# Reading a minibinder interface with a DsbA family protein

The target, a DsbA family protein from Actinomycetes: MHDAGDVEIEVLVVPDCPNRHLAAERLRQALGKAGLHTTGFTTRVIADQADAKRTGFTGSPTILIDGHDPFAEPGAAPALSCRLYRTPDGPAGAPGLDQLRQVLRAAADTGTGL

The starting design, a 69-residue minibinder: GPDEIARVKRQVRAALEAGDPARLKAKGVELARLLGLPAIHNYFERNPPSKLPTSNPWREEVVEWLISQ

The site is built from target loops, chiefly V14 to P18 and much of the stretch from A79 to G93. From the binder's helix 3, I40 and Y43 rest against target L84, while N42 and R46 meet target P18. Binder N47, in the following loop, hydrogen-bonds to target S81 and C82. From helix 4, W58, V62 and W65 gather around target P91, and E61 pairs with target R86.

All structures and effects on binding here are computed rather than measured, and may be mistaken. Each trial modifies the running best, initially the starting design, and is compared with it.

## The contact helices and their connecting loop

Q: In trial 1, what does Y43V+W65N do?

A: It is predicted to impair binding severely. Binder Y43 lies against target L84, and W65 covers target G90 and P91; the variant cannot be placed reliably on the target. Losing broad aromatic surfaces is a plausible cause, but the two effects cannot be separated.

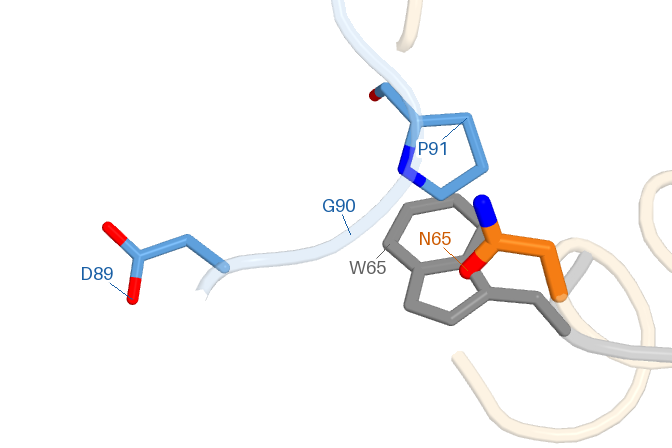
W65N, laid onto the earlier design's pose near target D89, G90 and P91, with the old side chain gray, the new one orange and target residues blue. Here and below, any dashes link polar atoms that lie close in one sampled model; only those that persist from model to model count as bonds in the text.

Q: How does K51Q fare in trial 2?

A: It is predicted to improve binding and is carried forward. The loop lysine only grazes target P78 and A79, and the glutamine brushes A79 and S81. Meanwhile, packing against target C82 passes from binder R46 to N47. A neutral side chain may let this loop settle more comfortably.

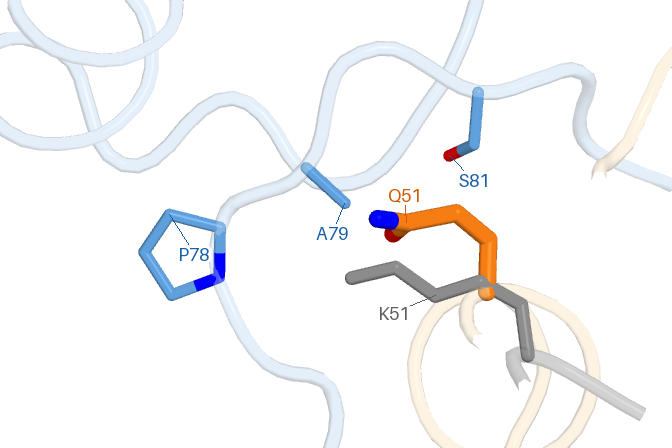
K51Q beside target P78, A79 and S81.

Q: What follows from R46G+E61K in trial 3?

A: The variant is expected to be a much weaker binder. In the running best, R46 hydrogen-bonds to the backbone of target D16 and leans on P18, while binder E61 forms a salt bridge with target R86. Glycine removes the first side chain, and lysine reverses the charge of the second. Either could explain why no dependable binding arrangement emerges.

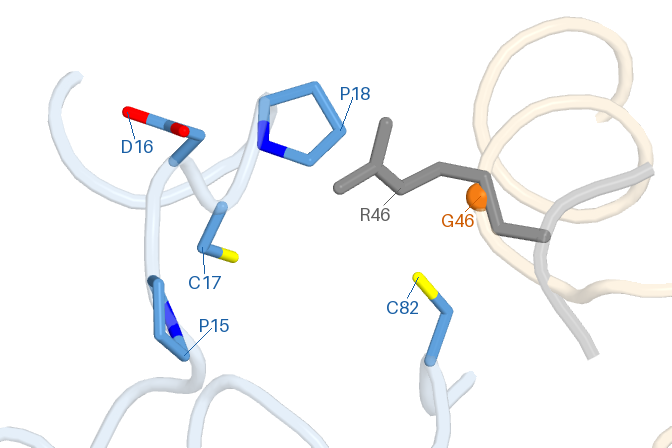
R46G with target P15 to P18 and C82.

Q: And R46V+E61T, in trial 4?

A: This pair is computed to be strongly unfavorable, again leaving the binder's placement uncertain. Valine lacks arginine's reach and side-chain hydrogen bonds, and threonine cannot form a salt bridge. Charge reversal is therefore not needed for a large predicted loss at these positions.

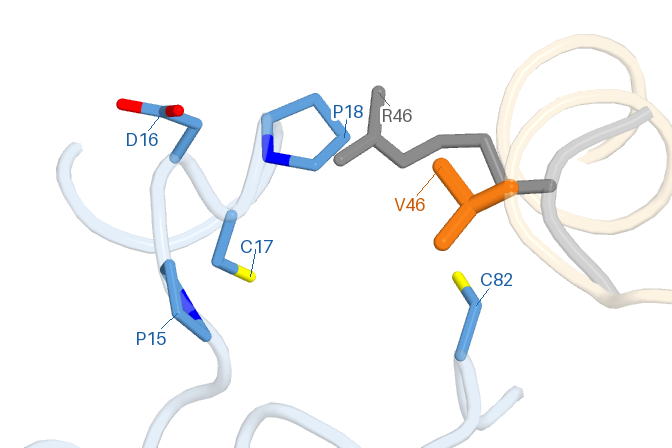
R46V with target P15 to P18 and C82.

Q: Trial 5 introduces N47F+T54W. What happens?

A: The pair is predicted to weaken binding. Binder N47 touches target S81 and C82 and hydrogen-bonds to the C82 backbone, whereas phenylalanine finds no lasting contact. Position 54 has none before or after. Binder R46 regains contact with C82, which apparently does not compensate.

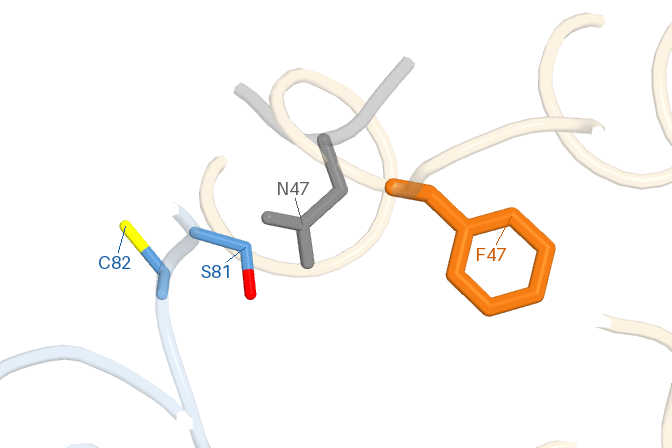
N47F beside target S81 and C82.

## In and around helices 3 and 4

Q: What is the effect of R59V+E60Q in trial 6?

A: It is predicted to strengthen binding greatly, and both substitutions join the running best. Neither helix 4 position holds a steady contact with the target, before or after, so the contacts do not explain the gain. Removing two charges might affect the helix itself, but neither substitution can be credited alone.

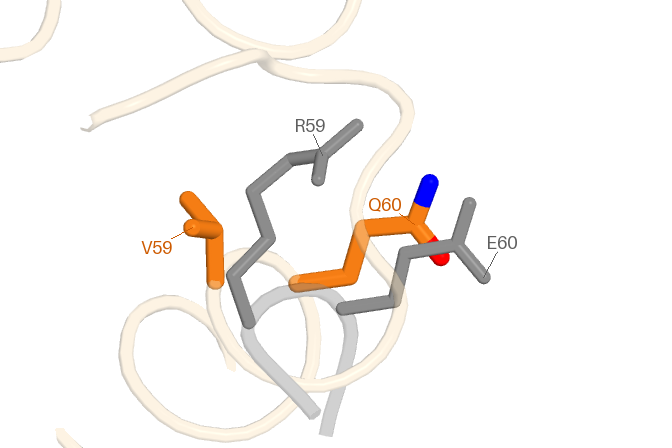
R59V+E60Q, with no target residue near enough to draw.

Q: Does H41R change anything in trial 7?

A: Predicted binding is essentially unchanged, and the substitution is not kept. Although its neighbors in helix 3 meet the target, neither histidine nor arginine engages it consistently.

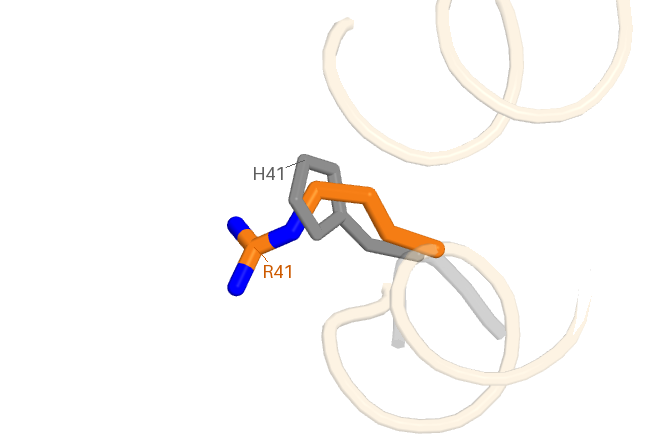
H41R, with no target residue near enough to draw.

Q: What comes of V62Y in trial 8?

A: It is computed to be about neutral, so valine stays. Tyrosine preserves the contacts with target L84 and P91 and adds hydrogen bonds to target E73 and the L84 backbone. However, binder W58 exchanges its packing against target L84, Y85 and P91 for E73 and P74. The gains and losses may cancel.

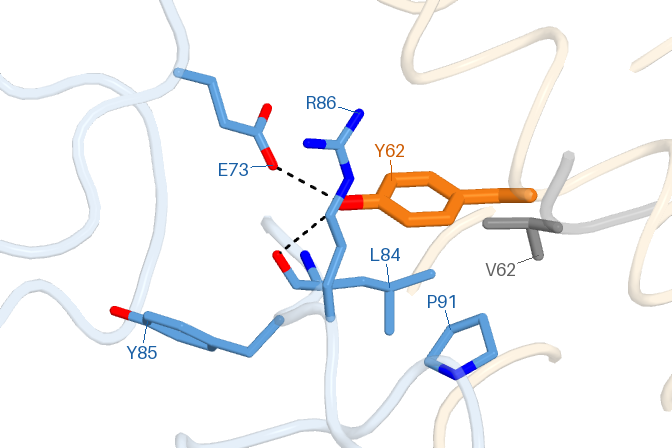
V62Y among target E73, L84, Y85, R86 and P91.

Q: How does A39P+I40E compare in trial 9?

A: It is expected to be a far weaker binder, with no reliably modelled complex. Binder A39 skims target N19, L84 and G93, and I40 nestles against L84 and P91. Glutamate would bring a charge to that nonpolar patch, while proline could alter the backbone of helix 3. Either may contribute.

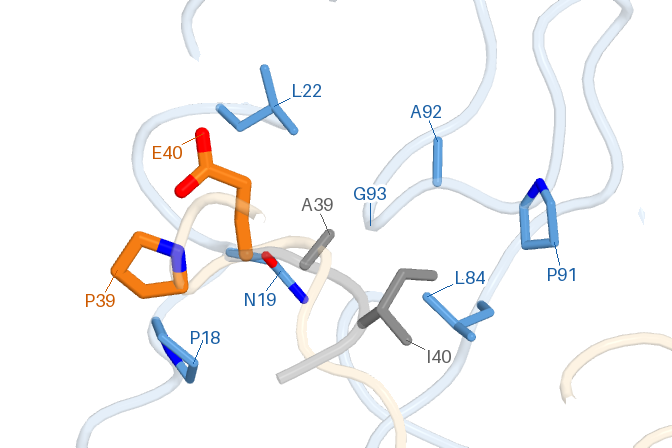
A39P+I40E, laid onto the earlier design's pose, with target residues including N19, L84, P91 and G93.

Q: Trial 10 makes R46P+N47H. With what result?

A: Binding is predicted to weaken sharply. Proline touches target C82 but gives up arginine's hold on D16 and P18. Histidine hydrogen-bonds to target S81 in place of the C82 backbone, and binder I40 loses target P91. The new contacts seem poor replacements, and proline may also distort the helix.

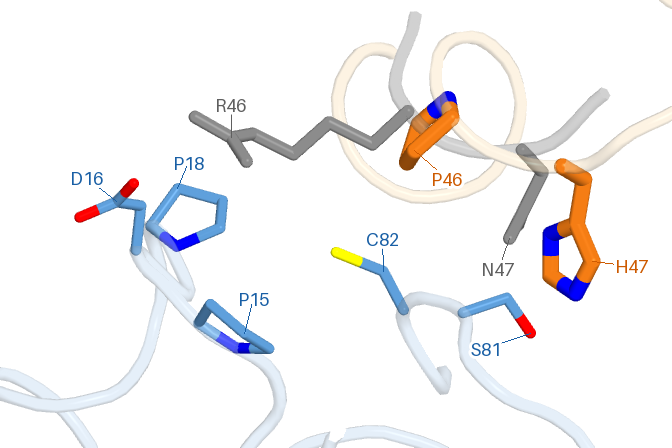
R46P+N47H with target P15, D16, P18, S81 and C82.

Q: What about Y43R+R46W in trial 11?

A: The combination is computed to be highly unfavorable, and the binder's position becomes uncertain. Arginine puts a charge where tyrosine meets the nonpolar target L84. Tryptophan, though large, probably cannot reproduce the hydrogen bond from R46 to the target D16 backbone.

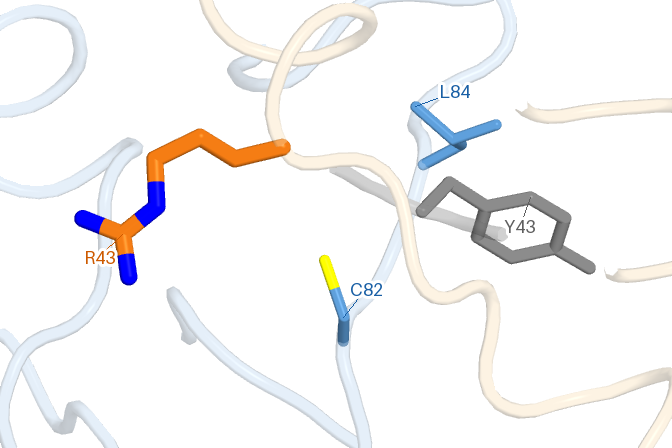
Y43R, laid onto the earlier design's pose, near target C82 and L84.

## Facing target L84, R86 and P91

Q: How does E61Y do in trial 12?

A: It is predicted to impair binding. Tyrosine lies against target R86 and P91, but the salt bridge to R86 disappears, and binder W58 trades target P91 for E73. Because the substitution comes alone, it suggests that pairing with the charge of R86 is worth more than covering it with a ring.

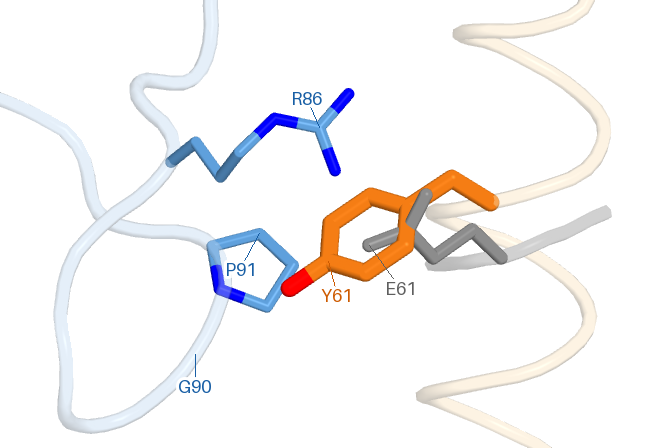
E61Y beside target R86, G90 and P91.

Q: What does D3A+W65Y bring in trial 13?

A: The variant is expected to bind about equally well and is not carried forward. Position 3, in helix 1, makes no persistent target contact either way. Tyrosine covers target G90 and P91 as tryptophan does, suggesting that either ring can serve. Elsewhere, binder A39 gains target A92, while I40 loses L84 and P91.

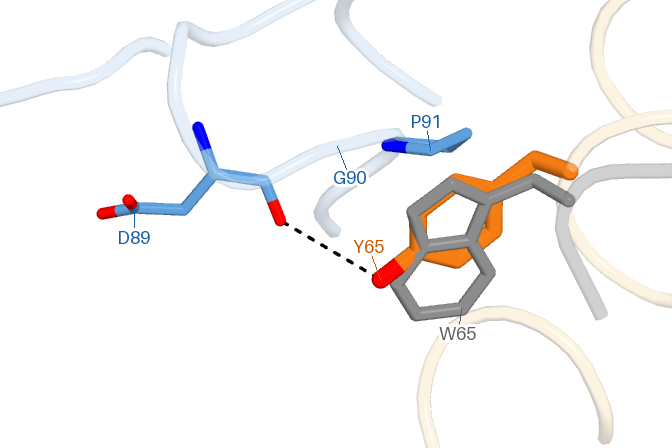
W65Y beside target D89, G90 and P91.

Q: Where does L37N+V62I lead in trial 14?

A: It is predicted to improve binding and becomes the running best. Loop position 37 has no steady target contact in either form. Isoleucine retains valine's contacts with target L84 and P91. Binder W58 gains a hydrogen bond to the L84 backbone and Y43 reaches target C82, although I40 loses L84. A slightly larger aliphatic side chain may fit more snugly, but L37N could also contribute.

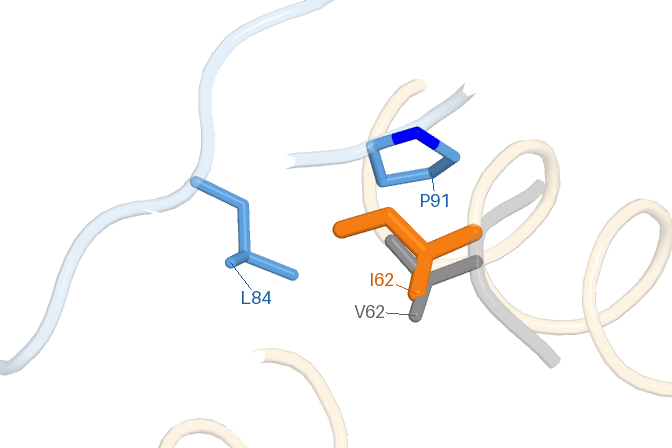
V62I with target L84 and P91.

## Facing target D16 and C82

Q: In trial 15, what does N47D do?

A: It is computed to be unfavorable. Aspartate keeps the packing and backbone hydrogen bond with target C82 and also touches S81. Binder Q51 loses S81, and R46 gains C82. These small shifts do not clearly explain the result; a negative charge may be costly to shield from water here.

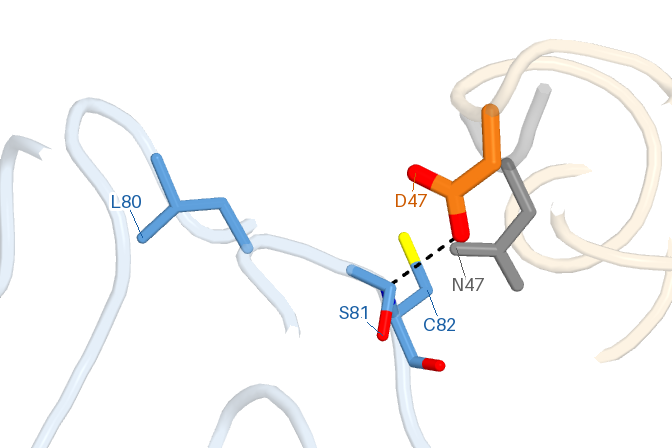
N47D beside target L80, S81 and C82.

Q: How does R46K+N47H turn out in trial 16?

A: It is predicted to weaken binding greatly. Binder R46 hydrogen-bonds to the backbones of target P15 and D16 and rests on P18; lysine touches only C82. Histidine again bonds to target S81 instead of C82. Binder Y43 loses C82, Q51 loses S81, and W58 loses its hydrogen bond to L84. Keeping a positive charge at position 46 does not preserve the interface in this pair.

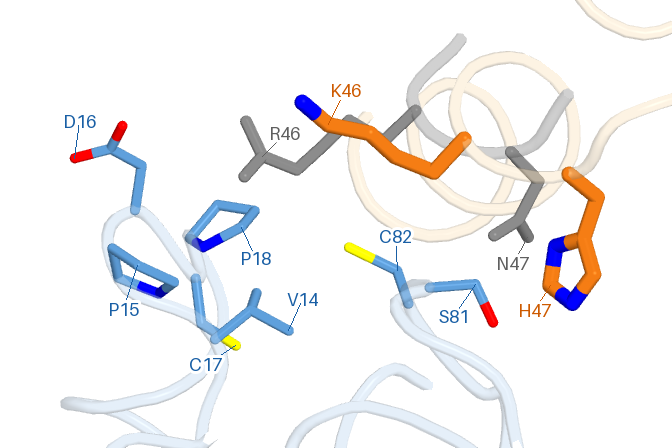
R46K+N47H with target V14 to P18, S81 and C82.

## The whole interface

The best design overall comes from trial 14 and carries L37N+K51Q+R59V+E60Q+V62I. Its interface is modelled with confidence, and it is expected to be a much stronger binder than the start.

Its sequence: GPDEIARVKRQVRAALEAGDPARLKAKGVELARLLGNPAIHNYFERNPPSQLPTSNPWVQEIVEWLISQ

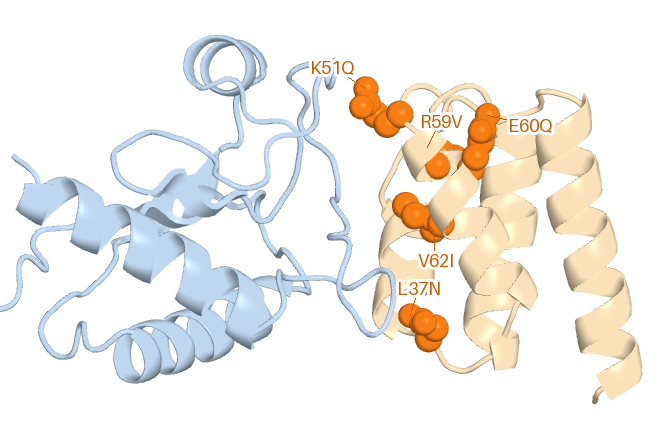
The final complex, with the target pale blue, the binder pale orange and side chains that differ from the start as orange spheres.

The predictions favor a nonpolar cover over target L84 and P91, supplied by aromatic binder residues Y43, W58 and W65 and aliphatic I40 and I62. Tyrosine appears tolerated at 62 or 65, without a clear gain. Variants that put charges at 40 or 43, or shrink both 43 and 65, fare poorly, though each involves two substitutions.

Around that patch, they favor specific polar partners: binder R46 for the target P15 and D16 backbone, with N42 alongside at P18; neutral N47 for the target C82 backbone; and acidic E61 for target R86. Single substitutions argue against aspartate at 47 and tyrosine at 61. Every variant lacking R46 is predicted to bind far more weakly, although each also carries a second change.

At the edge of the site, the predictions prefer glutamine to lysine at binder position 51. They also favor V59 and Q60 together, for reasons that direct contacts do not reveal.